The target is thioredoxin peroxidase from Pichiaceae.

Target sequence: MTIEIGSTIPSEIPLFHLPPAIEGACSFAPEKIYLNKIDKPYVIVVVPGAFTPTCSERHIPAFLTTSSINLLKEKGIKQVLILSVDSPFITRAWGDSLVNDKKEIKDELSNGYIKFISDAGAEWLSSLGLVGEPNDVFAKNGLRGLRSAIIVNKEGKIDYLGIDTQKGVVEKSGIEGVLKALD

Starting binder sequence: QEESEEELEELEEELISPKDLEKLLKDFEKMLEEMVKNGDKERAEEAIEEAFEFLERQVKAFEKMLEELEQ

Here is the predicted structure of the unmutated complex.
């Protein structure tokens, strides 16, 4: 069953990311993110897959502009989490590739305002009911996240859940849909 | 006929583009070089395994796309 607006965001299942490298620090190990322990409010943007055309060309680039980031900060959003079922190594590479030529946006990855994160077994996404029809072509267990955006408020509850079920469509899950929901 | 064209478009929407594949490979090469320099063999092996798993799924998607084109 799909999670509803007003519900507490599930936080017992960790998500993962590969944090920015610190010179002299030798660890490239993925780190856990528990959603009850991060600054609130925040936005989670769920995509079906890293490096896919719609995600890479339209959906996520719209969030990765100085204008979008400034508006989100003005609305009180403390961080933006971009989530797929790809491994943390893949999500990190994807984030780096998307901001490679955007100096100011690189700073937002470095300081942690924008994070590219992983739910590699789709365990967290499944607990919310945000998984599509199984398709073994694109994931070992066949599960990928539904294209969506979630706003989680200061109490850890869902204020907005915008799901785009039609392939290639970015409306409710896009930056405009998120900003409209924050008005 | 129209249904086959829609299926091909959906498959193309699921596949990494050639440009993005090149970016992925360059980023992984850089990541692996840093891991090897730091002696982090375990992370390098894990990263390679994850890259291969990702690429294998892309090949499988390409194969399915080719099957649809033959119809």
């Amino acid at each position: 069953m799909t999670i509803e607006i007003g519900s507490t965001i599930p936080s017992e299942i960790p998500l993962f990311h590969l944090p920015p490298a610190i010179e002299g620090a030798c660890s490239f190990a993925p780190e856990k993110i528990y959603l009850n322990k991060i600054d609130k409010p925040y936005v989670i943007v769920v995509v079906p897959g890293a490096f896919t055309p719609t995600c890479s060309e339209r959906h996520i680039p719209a969030f990765l502009t100085t204008s979008s980031i400034n508006l989100l900060k003005e609305k009180g959003i403390k961080q933006v989490l971009i989530l797929s079922v790809d491994s943390p190594f893949i999500t990190r590479a994807w984030g780096d590739s998307l901001v490679n030529d955007k100096k100011e946006i690189k700073d937002e990855l470095s300081n942690g305002y924008i994070k590219f994160i992983s739910d590699a077994g789709a365990e967290w996404l499944s607990s919310l009911g945000l998984v599509g029809e199984p398709n073994d072509v694109f994931a070992k267990n066949g599960l990928r996240g539904l294209r969506s955006a979630i706003i989680v408020n200061k109490e850890g509850k869902i204020d907005y859940l915008g799901i785009d079920t039609q392939k290639g469509v970015v409306e409710k899950s896009g930056i405009e849909g998120v900003l409209k929901a924050l008005d | 006929q129209e249904e086959s064209e829609e299926e091909l478009e959906e498959l193309e929407e699921e596949l990494i583009s050639p440009k993005d594949l090149e970016k992925l490979l360059k980023d992984f090469e850089k990541m692996l070089e840093e891991m090897v320099k730091n002696g982090d063999k375990e992370r390098a092996e894990e990263a390679i395994e994850e890259a291969f798993e990702f690429l294998e799924r892309q090949v499988k998607a390409f194969e399915k796309m080719l099957e649809e084109l033959e119809q």

The structures and binding effects described here are predictions, presumably reasonable ones, and none has been measured.

We begin with E12D, R43F and F54L, which together are predicted to disfavor binding. D12 picks up a salt bridge with target K167, and F43 extends the arginine's packing on target F28 and A29 to P30 and F89. On helix 3, however, L54 keeps target I90 but no longer reaches F51. Losing that aromatic partner may outweigh the gains, though the mutations cannot be separated. The starting design remains the parent.

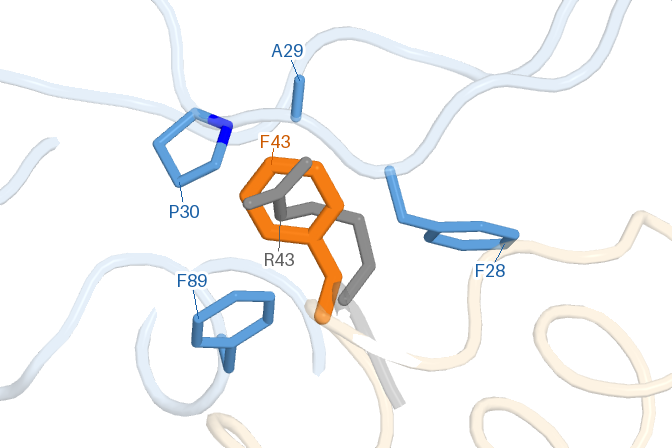
R43F beside target F28, A29, P30 and F89, with the old side chain gray, the new one orange and target residues blue. Only one of the repeated predictions is pictured each time, with dashes for its possible hydrogen bonds; the text goes by what most predictions agree on, which may be fewer bonds.

After E14I, L24F and K60A, the predicted affinity is higher. On helix 1, I14 trades a salt bridge with target R144 for packing against V137, F138 and R144, while the binder's E13 pairs with target R147. On helix 2, F24 spans target F51 and I90, where leucine reached only F51. A60, like the lysine, merely grazes target V137. Better hydrophobic coverage is a plausible reason, and all three mutations pass into the new parent.

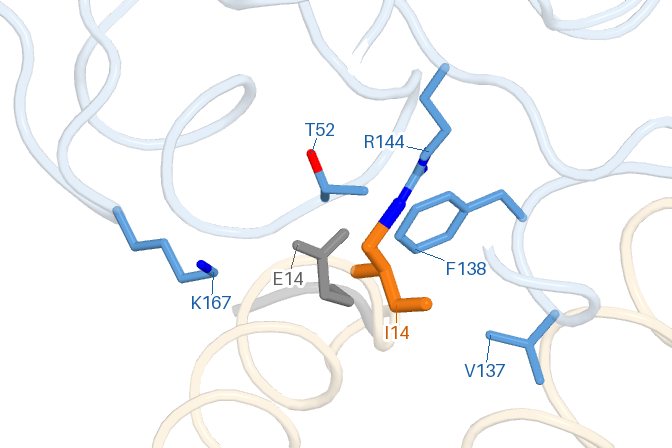
E14I among target T52, V137, F138, R144 and K167.

The F54K variant is expected to bind far less tightly than this parent. The lysine forms a salt bridge with target D86 and a hydrogen bond to the A50 backbone, but it gives up F51 and brings its charge close to R144. The new polar bonds apparently cannot pay for the lost ring and the cost of stripping water from a charge.

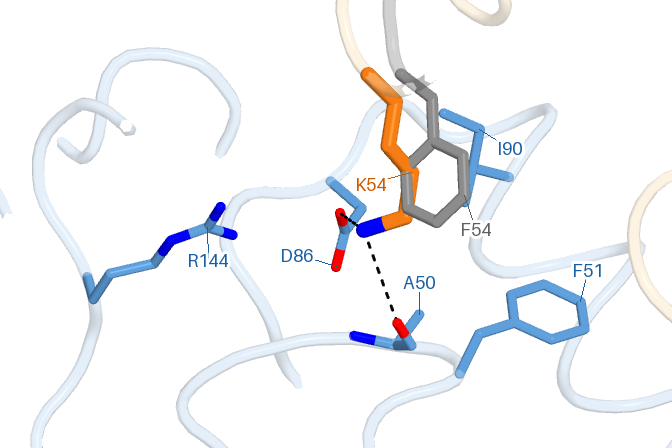
F54K with target A50, F51, D86, I90 and R144.

With F24W, R43H and A51T modeled, the complex is strongly destabilized. W24 keeps target F51 and I90 and adds A93, and T51 hardly meets the target. The shorter H43 holds target A29 but loses F28 and F89, and the binder's own F28 also leaves target F89. Poorer coverage of these rings may be responsible, whether from the histidine or from crowding by the tryptophan.

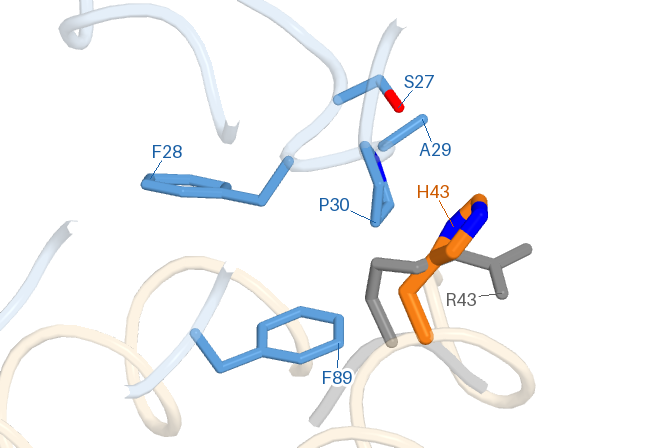
R43H near target F28, A29, P30 and F89.

On helix 3, E46A is predicted to work against binding. Both side chains pack on target F89, and the only contact lost lies elsewhere, between binder D40 and target F28. Glutamate may cover more of the F89 ring, but the contacts do not settle this.

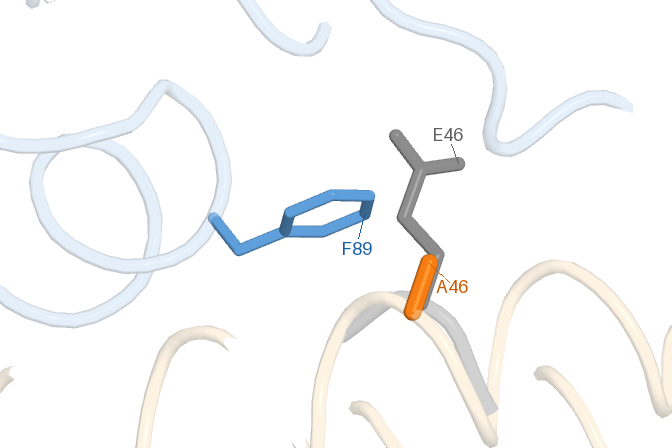
E46A against target F89.

After D27Q, R43W and F54N, the computed affinity is lower. Q27 trades a hydrogen bond with target N100 for packing along A93, D96 and S97, and W43 adds target P30 to the arginine's partners. N54 keeps I90 but loses target F51. As in the first round, broader contact at 43 fails to rescue a design lacking F54.

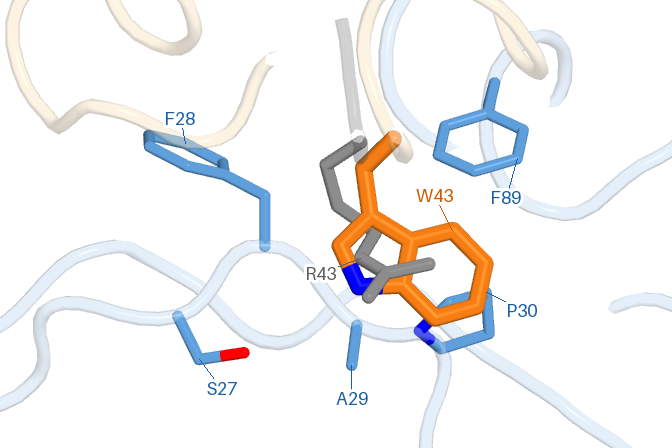
R43W beside target F28, A29, P30 and F89.

The I14L variant is predicted to bind less tightly than the parent. Leucine retains target F138 but lets go of V137 and R144, and several helix 2 contacts disappear too. Since the side chains are isomers, shape is the likely issue, with isoleucine's branch nearer the backbone fitting these target loops better.

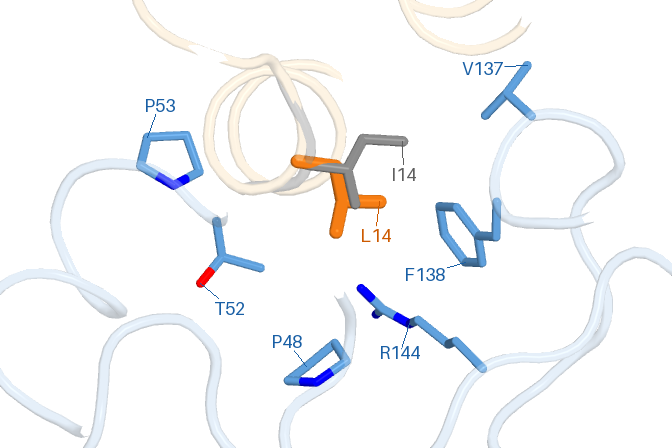
I14L among target P48, T52, V137, F138 and R144.

Modeling M35A greatly destabilizes the complex. From helix 2, methionine stretches across target F28 and F89, whereas alanine reaches only F28. This lone mutation suggests that a long, flexible, nonpolar chain is needed to fill the space between the rings.

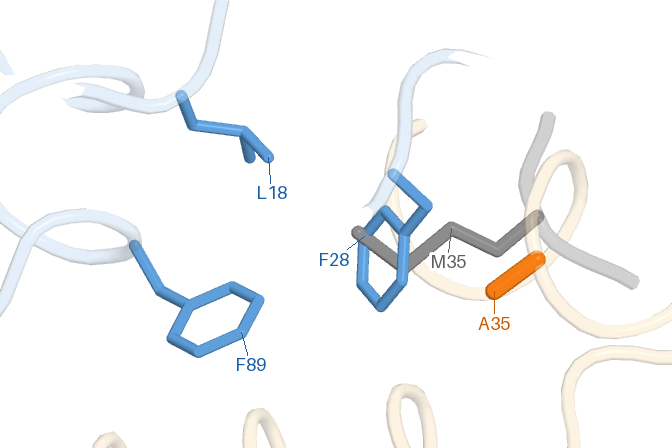
M35A with target L18, F28 and F89.

Together, E34A, F54N and R57H are predicted to disfavor binding strongly. A34 still packs on target F28, but N54 again loses target F51, and H57 keeps A139 while dropping V137. Helix 3 thus gives up packing at neighboring turns, which probably contributes to the setback.

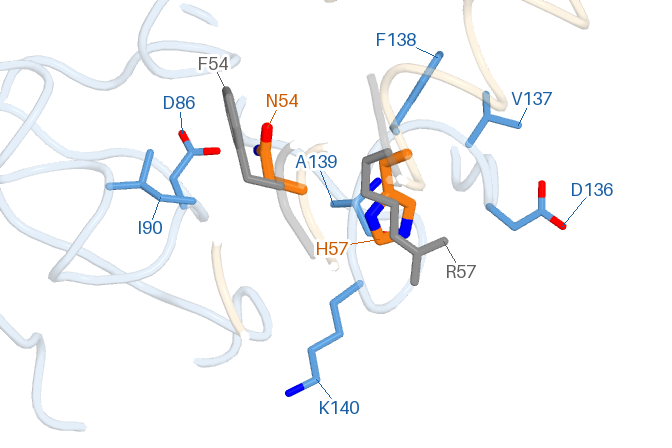
R57H and F54N near target D86, I90, V137, F138 and A139.

After N38G, D40I and F54I, the expected affinity is much lower. In the parent, N38 and the loop residue D40 pack on target F28, with D40 also hydrogen bonding to its backbone, while F54 covers target F51 and I90. The variant has no reliably predicted binding arrangement, so we cannot say which contacts fail.

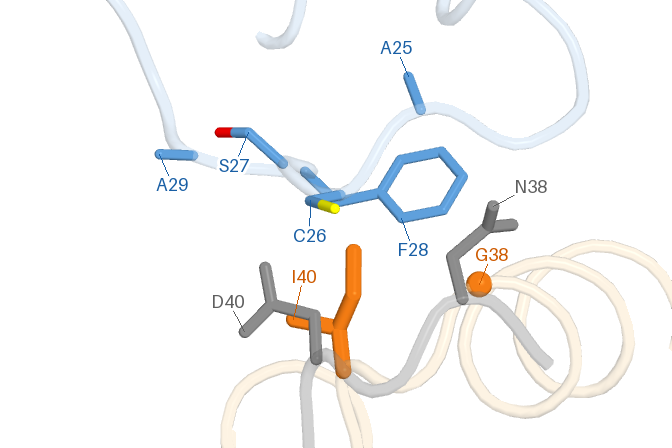
D40I and N38G by the target loop from A25 to A29, including F28.

The variant with E12M, M31A and E46Q is predicted to bind far more weakly than the parent. Position 12 only brushes target P53 either way. A31 keeps target F89 and meets F28 but loses R92, Q46 makes no lasting contact where glutamate lay on F89, and binder E13 loses its salt bridge to target R147. Thinner packing around F89 is one reasonable reading.

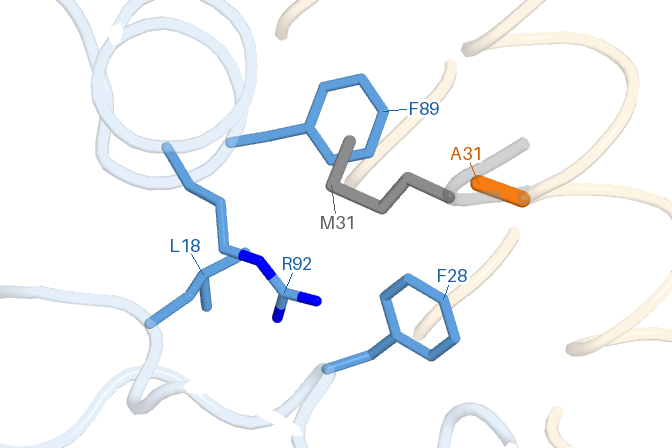
M31A with target L18, F28, F89 and R92.

Modeling E9A leaves the complex essentially unaffected, and the parent is kept. This helix 1 glutamate only skims target K167, so there is little to lose. Binder D40 drops its packing on target F28 here too, which makes that loss a poor explanation for E46A.

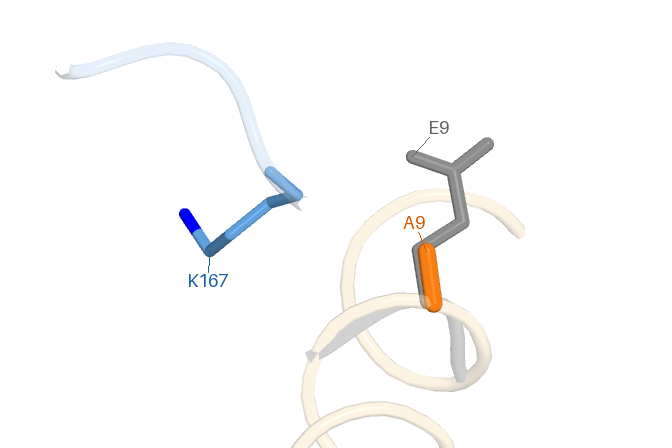
E9A near target K167.

The combination of M31Y, E53Y and R57E strongly disfavors binding in the prediction. Y31 packs on target L18 instead of F89 and R92, and Y53 settles against target K140. E57 on the binder gains a salt bridge with target R144, but leaves V137 and puts a negative charge near D86. That repulsion and the uncovering of F89 could both contribute.

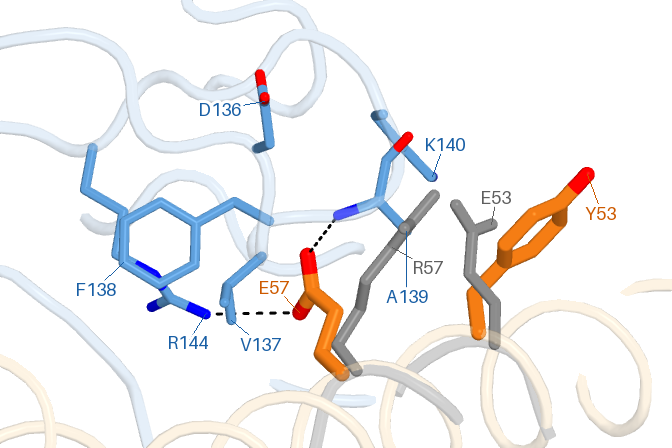
R57E and E53Y along target D136 to K140 and R144.

After F24L, E34K and E46M, the predicted affinity falls sharply. L24 reverts to touching only target F51, losing I90. K34 still packs on target F28, and M46 adds P30 to F89, although binder M31 leaves F89. The result fits a preference for phenylalanine at 24 without isolating it.

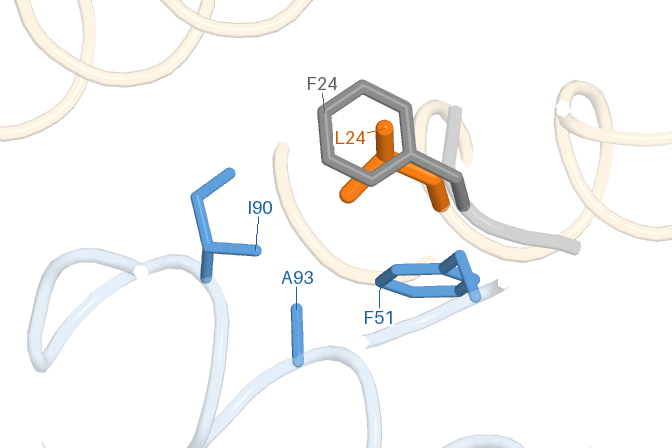
F24L with target F51, I90 and A93.

The E9A, E10S and A47I variant is expected to bind much less tightly than the parent. A9 now packs on target K167, but S10 loses the glutamate's packing on F138 and K167. I47 still meets target F89, while binder N38 and D40 lose contacts with target F28. With E9A neutral alone, suspicion falls on the shortened chain at 10 or the added bulk at 47.

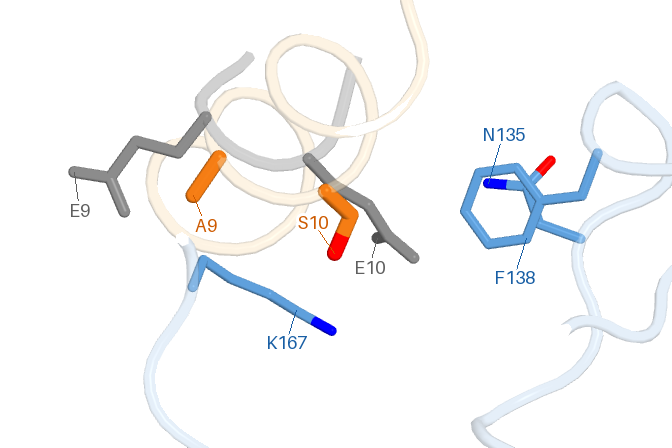
E10S and E9A near target N135, F138 and K167.

When L15F is modeled, the complex is destabilized. This loop position scarcely touches target P53 with either side chain, so direct contacts explain little. Binder E10 loses its packing on target F138, hinting at an indirect shift of helix 1.

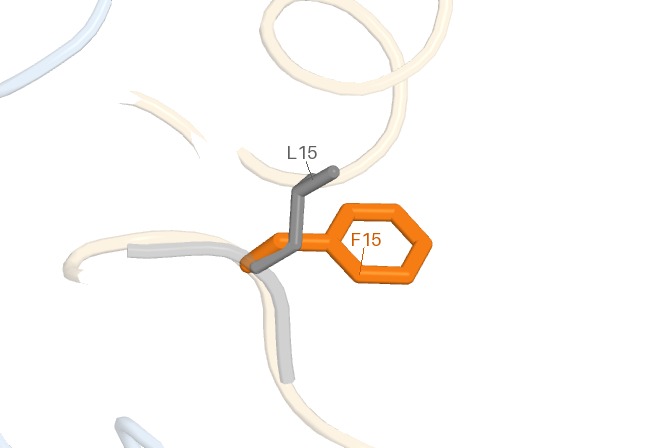
L15F, with no target residue close enough to be drawn.

On helix 2, D27H is predicted to favor binding. Aspartate packed on target S97 and hydrogen bonded to N100, whereas histidine lies along A93, D96, S97 and N100, and binder M31 regains target L18. The ring probably covers this partly polar helix better while removing a negative charge near D96. The mutation is kept.

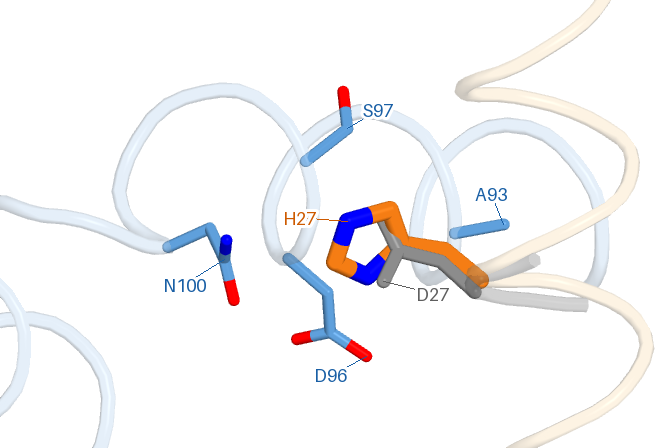
D27H against target A93, D96, S97 and N100.

This design, carrying E14I, L24F, D27H and K60A, is the best of the run, with a confidently modeled interface and far better predicted binding than the start.

Final binder sequence: QEESEEELEELEEILISPKDLEKFLKHFEKMLEEMVKNGDKERAEEAIEEAFEFLERQVAAFEKMLEELEQ

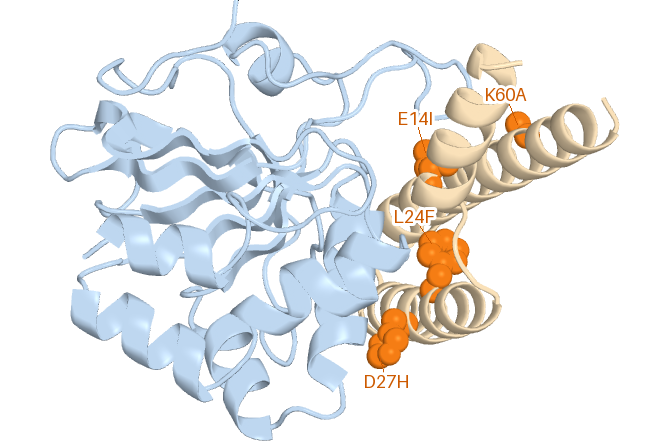
The final complex, with the target pale blue, the binder pale orange and side chains that differ from the start as orange spheres.

The predictions favor a binder that covers the target's exposed hydrophobic residues. Target F51 and I90 are best served by phenylalanines at binder positions 54 and, less certainly, 24. Target F28 and F89 favor methionine at 35, supported by the binder's F28, M31, R43, E46 and a small A47, with N38 and D40 at the edge. Position 14 prefers isoleucine to leucine beside target F138, though the reason is tentative, since I14 itself keeps only that contact in the final model. Histidine suits position 27 along the helix bearing target D96. In the best design, E10 lies against target F138 and K167, E13 pairs with R144 and R147, and R57 hydrogen bonds to the backbone of D136 and A139, though none was tested alone.

The predictions argue against a charge at 54, against trimming 35 or 46 to alanine, and against an aromatic ring at loop position 15. They also caution against judging a mutation by its new contacts alone, since several variants gain salt bridges, lose packing elsewhere and are predicted to bind less well.